Student: The target is a bacterial dihydroorotate dehydrogenase catalytic domain-containing protein: MTELNLSCPNVAGKSQVGYDFDAVRDVLTATFKFFKKPLGLKLPPYFDFNQFNGIAEVLNDFPVTYINVINSIGNGLVVDPETESVVIKPKGGFGGLGGDYVKPTALANVRALRQRLNPEIPIIGTGGIKSGMDVFEHVLCGANLVQIGTAFGYEGTPIFERISKELKEIMDKKGYKTLDDFRGKLKTI

The starting minibinder is: MKRFFVAFKFGDEPLFVVEVEGDDDDDDLDDLDLNDPDDPYVLFADENGLKARPVNDDDDDDVFSV

Predicted structure:
């Protein structure tokens, strides 16, 4: 299965390809001329409603098989106040943020893209998932599948039994029998 | 190393996805013997969309559409 990563930086000092929608369109146009296999896309986080509209307009014009939403938040910085230093060596300490830091951003991207994309395109919701409640939130926003990254790295395969139990308890309390009973049904107030 | 998506069930359907690495040897999926071997699926895609099939079973009867 092929997944094209649109969150990779091109060169130092330039925007990631995924933020340049003319570039994304050019890449997909060229790719679908020659690539005959199904294609998934891994997207960077978007932070502006014009960006949600812009990327969705491009993706809806192509036979994209699925999207994975989101990759890490780029160029984050963690400070150790005890040592007064960055915490990683590469790039002077700048790196991708994941885990708990990203869940609200991931949820916003899943929701905004579900609202704008062809309903036939599956969304893999990725970011900040470590509990059944986190899964419930991603599915509420419209995710068809959810990807577990950091938490799987720490807990391993026991995480699936735990999260399944937690999610089932939430669904039982709310009277939901299937994921489709609530997928994409996040309420506004 | 090869990278692929493995899906785990919630009830009767795949829901949870992880990205895993395997060796180039032909038994890489068998080496991923996860604690819940009845749940693992390989995500793949064909002309009909995103699909999931059991890791150690080539039987098309157990293929799910996402």

Tutor: All structures and outcomes here are computed rather than measured, so real binding may differ.

Student: Would the binder variant F5->I + E13->S bind less well than the starting design?

Tutor: Yes, less well in the prediction, so the start remains our baseline. Binder F5, on strand 1, rests against target M1 and E3, and binder E13, on strand 2, against target L179. Smaller side chains may cover these less well, but the candidate cannot be placed reliably.

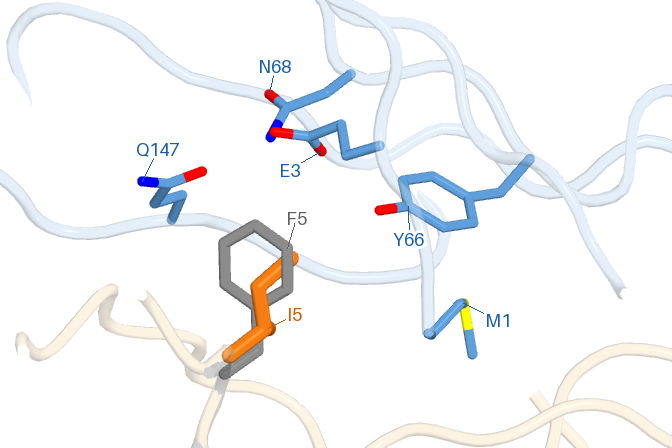
F5->I near target M1, E3 and Y66, with the old side chain gray, the new one orange and target residues blue. These views use one predicted model apiece and draw its polar contacts as dashes; some don't hold up in repeat predictions, and the text doesn't count them.

Student: Is binding increased, decreased or unchanged by F10->Q + L15->V?

Tutor: Decreased, the model predicts. Binder F10 lies against a helical patch including target L167, M171 and L179, while binder L15 meets target V146 and L179. The new arrangement is uncertain, but polar glutamine and shorter valine probably suit these greasy surfaces poorly.

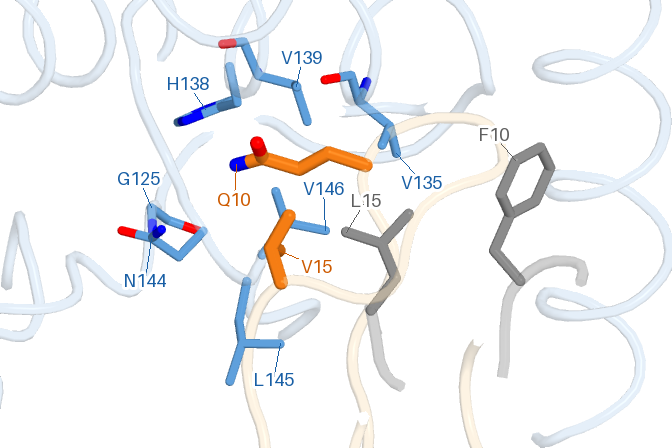
F10->Q + L15->V, overlaid on the baseline's pose, near target V135, V139 and V146.

Student: In the model, does F8->Y + V66->I tighten or loosen the complex?

Tutor: It tightens it greatly, and this candidate becomes the baseline. Binder residue 8 gains a hydroxyl and still touches target F160; residue 66 gains a carbon and still touches target P122 and L145. Binder V17 adds packing against target V146, but such similar contacts hardly explain so large a gain.

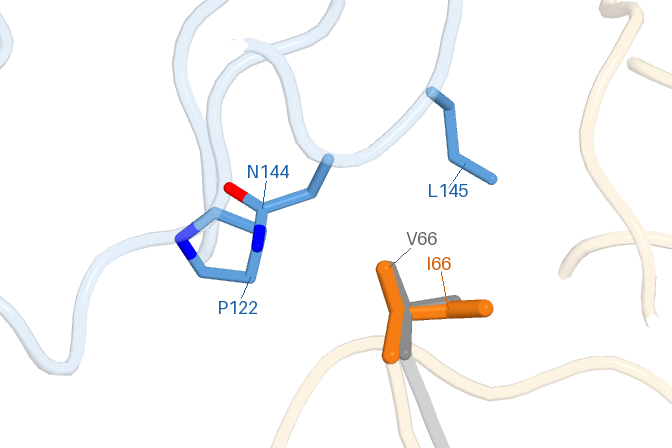
V66->I beside target P122, N144 and L145.

Student: Would F5->Y + L29->P + D39->N bind less well than the baseline?

Tutor: No, it is predicted to bind better, and all three substitutions carry forward. Tyrosine keeps the ring's contacts with target M1 and E3, reaches Y66 and I124, and hydrogen-bonds to E3 and N68. Its hydroxyl is a plausible cause, though binder loop positions 29 and 39, with no stable target contact, could contribute indirectly.

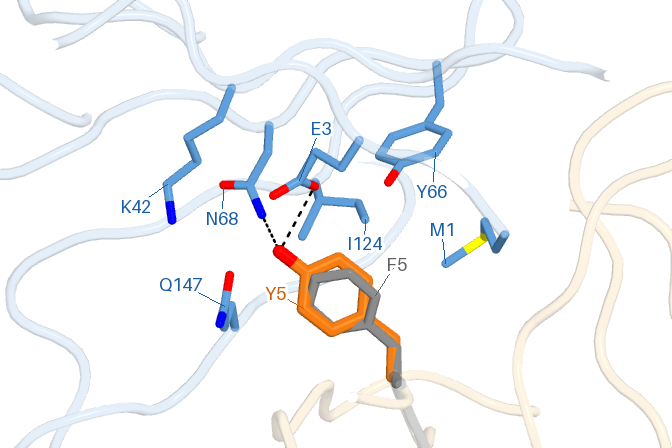
F5->Y among target M1, E3, Y66 and N68.

Student: How would you classify the effect of P14->I + N35->P + P40->A on binding?

Tutor: Greatly increased in the prediction, making this the baseline. Binder N35 has no lasting contact beforehand, whereas proline settles against target F152 and T157, perhaps also stiffening its loop. Binder position 14 still only grazes target L145, and 40 stays off the interface. Their individual contributions cannot be separated.

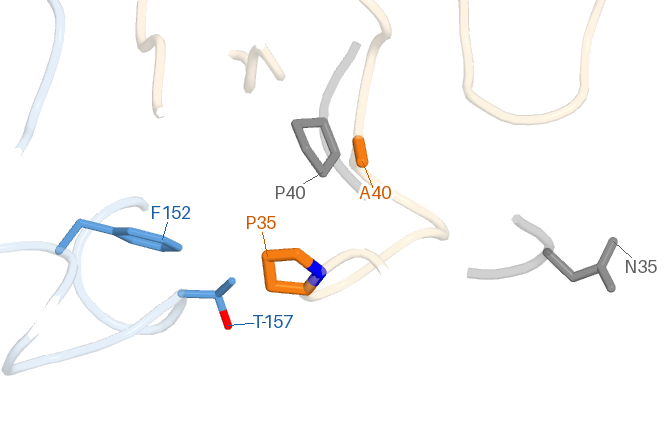
N35->P + P40->A, with the old binder overlaid on the new pose, and target F152 and T157.

Student: Does A45->D + L50->I tighten or loosen the modelled complex?

Tutor: It loosens it. Both binder positions lose target M1, although 45 keeps target P38, and 50 keeps target Y66 and P122 and adds T65. Binder L43 also leaves target L145. A charge may be unwelcome beside this largely nonpolar patch.

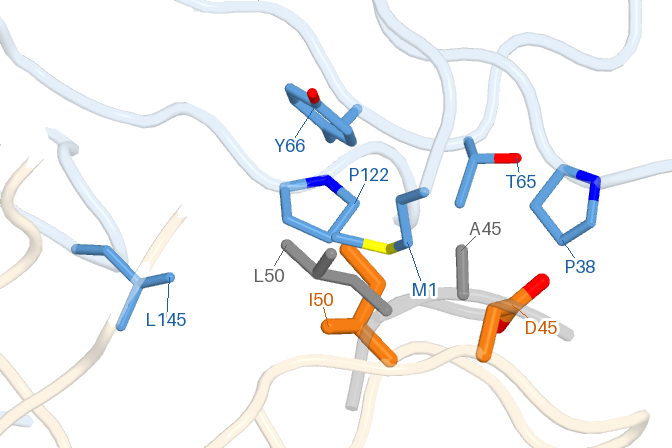
A45->D + L50->I near target M1, P38, Y66 and P122.

Student: Would L43->K + F44->Y + A45->L bind less well than the baseline?

Tutor: Yes, far less well by prediction, with no dependable placement. On the baseline's strand 3, L43 touches target M1 and L145, A45 touches target M1 and P38, and F44 merely brushes that methionine. Burying lysine's charge or crowding in leucine could each be costly.

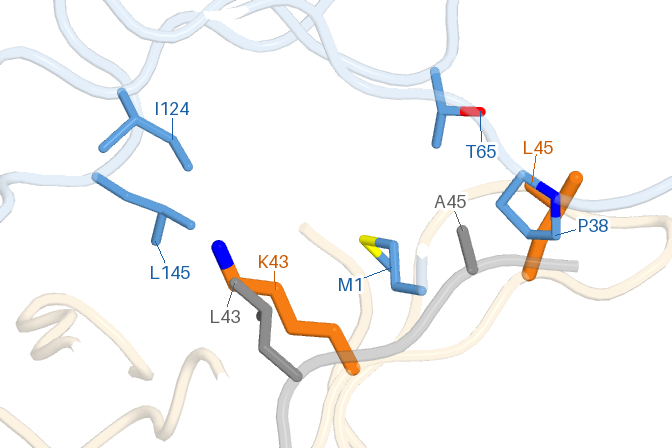
L43->K + A45->L near target M1, P38 and L145.

Student: Is binding increased, decreased or unchanged with F4->L + V17->P + F64->I?

Tutor: Sharply decreased in the model. Binder V17 pairs with a target strand through backbone hydrogen bonds to V146 and I148. Proline, which lacks an amide hydrogen, still packs there but loses both bonds, the likeliest cause. New backbone bonds between the two chains' N-termini evidently do not compensate, and binder positions 4 and 64 remain without firm contacts.

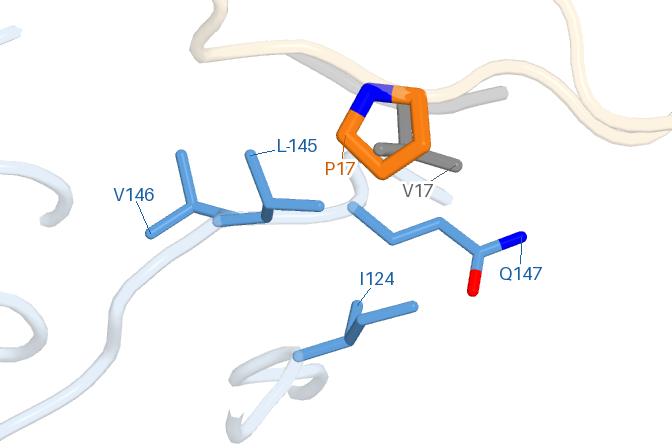
V17->P beside target L145, V146 and Q147.

Student: In the model, does L15->I + D46->E + L50->Y tighten or loosen the complex?

Tutor: It loosens it considerably. Binder I15 keeps the backbone bond to target V146 but loses leucine's packing against it. Binder Y50 adds target T65, E46 loses a faint touch on target P38, and binder L43 and A45 shed contacts. The blame could be shared.

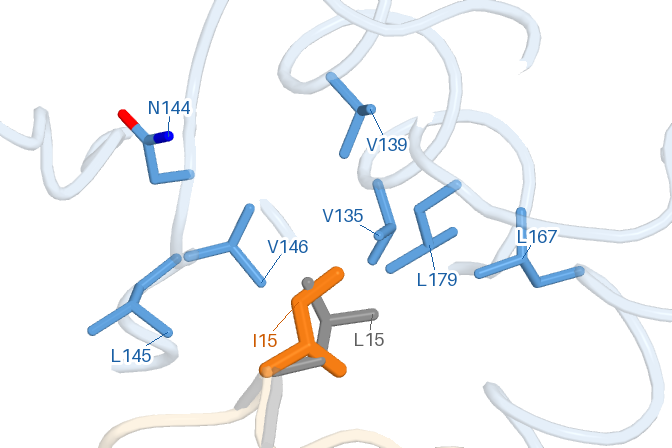
L15->I among target V135, V146 and L179.

Student: Would L15->I + G49->I bind less well than the baseline?

Tutor: Yes, predicted binding is much weaker, despite a new hydrogen bond from binder N48 to target T65. Binder I15 again loses packing on target V146, suggesting that branching near the backbone fits poorly. Replacing the flexible glycine may also strain its loop, so neither substitution is isolated.

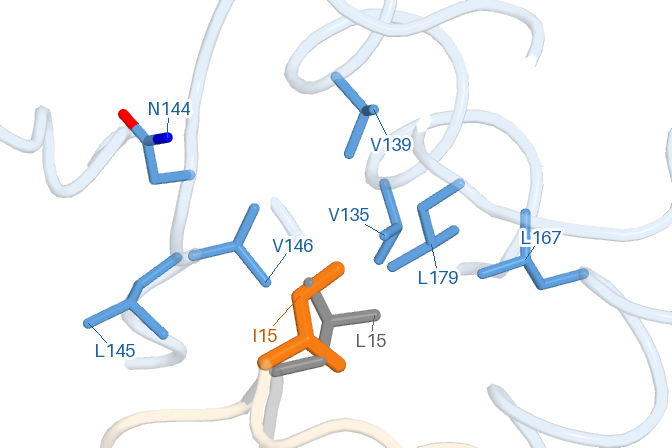
L15->I near target V139, V146 and L179.

Student: How would you classify the effect of V17->I + D46->R?

Tutor: Expected binding is decreased. Binder I17 preserves the backbone bonds and adds packing on target V146, while binder R46 finds no steady partner. However, binder Y5 and A45 lose target M1, and binder L43 loses target L145, so the sheet may sit less snugly.

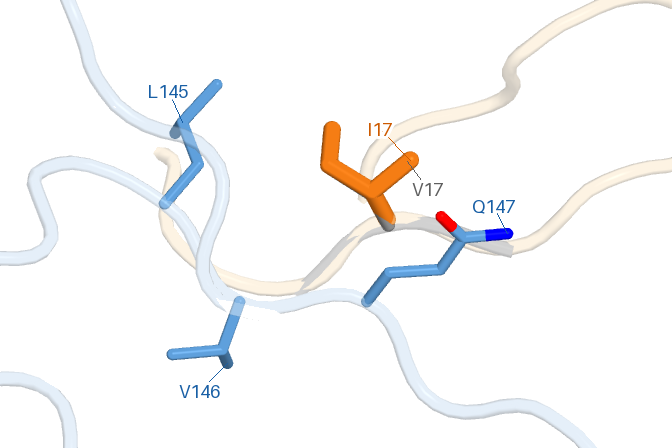
V17->I against target L145, V146 and Q147.

Student: Does F16->Q + F44->M tighten or loosen the computed complex?

Tutor: It loosens it markedly. Binder F16 nestles among target V135, V146, I148, F160 and I163. Glutamine hydrogen-bonds to target S164 and the F160 backbone but gives up V135, V146 and I148. Binder position 44 remains marginal, so lost hydrophobic burial probably dominates.

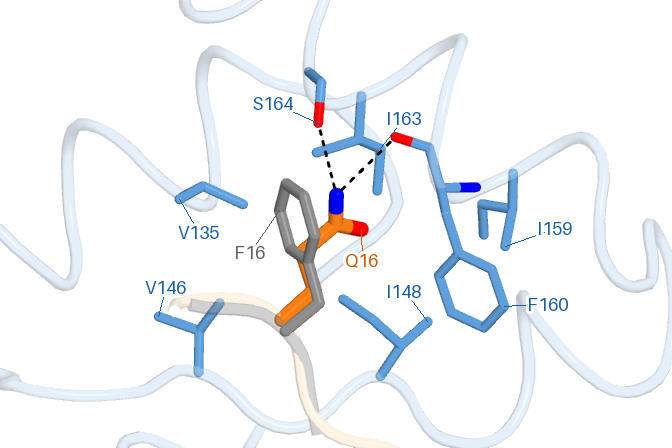
F16->Q among target V135, I148, F160 and S164.

Student: Would Y5->S + P35->D + D46->E bind less well than the baseline?

Tutor: Yes, far less well, according to the model. Serine loses tyrosine's hydrogen bonds to target E3 and N68 and nearly all its packing. Aspartate leaves target F152 and only skims T157, while binder position 46 stays peripheral. Two separate footholds seem to weaken together.

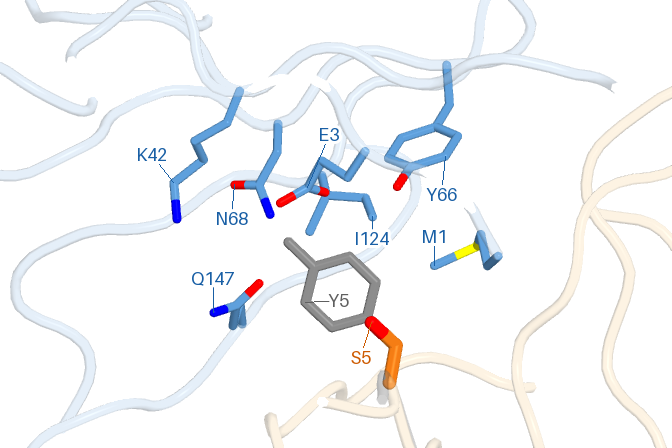
Y5->S near target M1, E3, Y66 and N68.

Student: Is binding increased, decreased or unchanged by E13->M + L43->K?

Tutor: Strongly decreased in the prediction, and the pose is unresolved. In the baseline, E13 meets target L179, and L43 meets target M1 and L145. Both candidates carrying L43->K fare badly, which points to charge on a nonpolar patch without proving it.

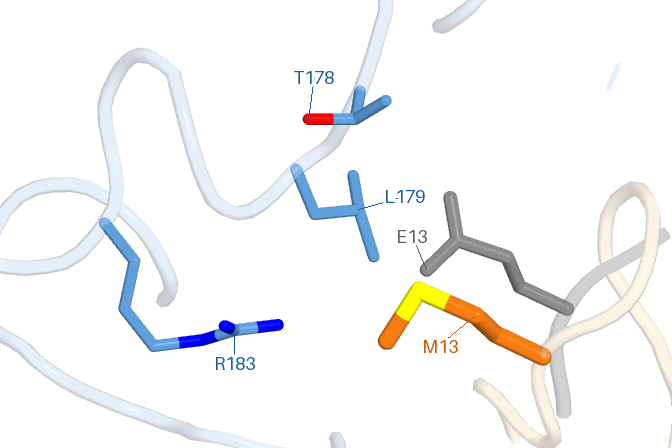
E13->M near target T178, L179 and R183.

Student: In the model, does Y5->H + Y8->I + E13->D tighten or loosen the complex?

Tutor: It loosens it. Histidine touches only target E3 and makes neither of tyrosine's hydrogen bonds, perhaps for lack of reach. Binder I8 and D13 retain target F160 and L179 respectively, making position 5 the main suspect.

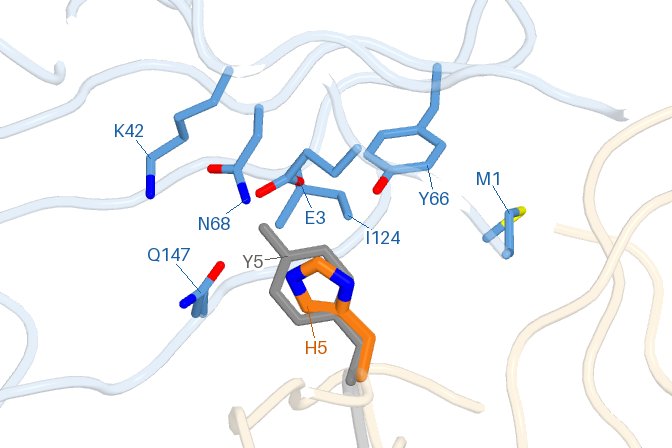
Y5->H near target E3, Y66 and N68.

Student: Would F10->I + P35->N bind less well than the baseline?

Tutor: Yes, it is expected to bind less well. Isoleucine keeps target S164, L167 and K168 but misses M171 and L179, which phenylalanine reaches. Asparagine loses target F152 and scarcely meets T157. Both changes plausibly reduce hydrophobic coverage.

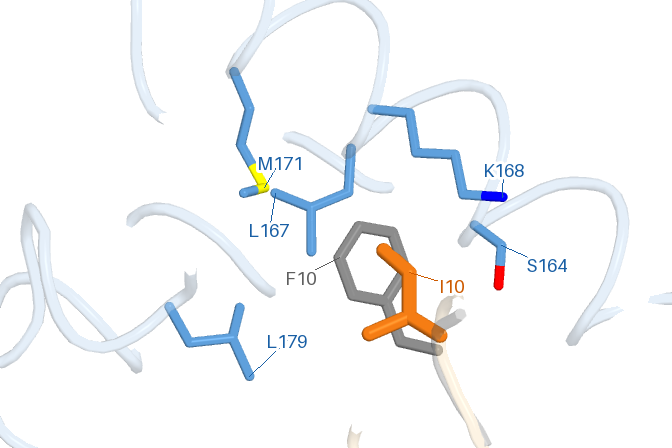
F10->I beside target L167, K168, M171 and L179.

Student: Which design comes out best overall?

Tutor: The one combining F5->Y + F8->Y + P14->I + L29->P + N35->P + D39->N + P40->A + V66->I. Its interface is confidently modelled, and it is predicted to bind far better than the start: MKRFYVAYKFGDEILFVVEVEGDDDDDDPDDLDLPDPDNAYVLFADENGLKARPVNDDDDDDVFSI

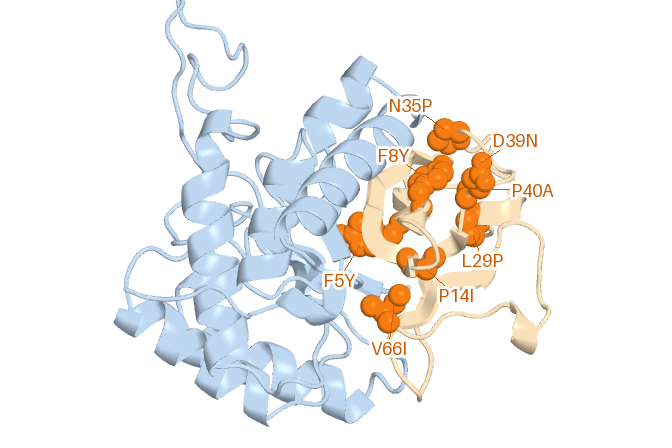
The final complex, with the target pale blue, the binder pale orange and substituted side chains as orange spheres.

Student: What does this target want from a binder?

Tutor: The predictions favor a binder strand whose positions 15 and 17 pair with the backbone of target V146 and I148, carrying leucine at 15 and valine at 17. They favor phenylalanines at 10 and 16 against the hydrophobic helical surfaces, tyrosine at 5 to reach target E3 and N68, and proline at 35 against target F152 and T157. Nonpolar binder L43, A45 and L50 cover the region around target M1.

They disfavor proline at 17, beta-branching at 15, polar replacements at 10 or 16, shorter side chains at 5, and charge at 43 or 45. Because every candidate combines substitutions, each of these preferences remains an inference.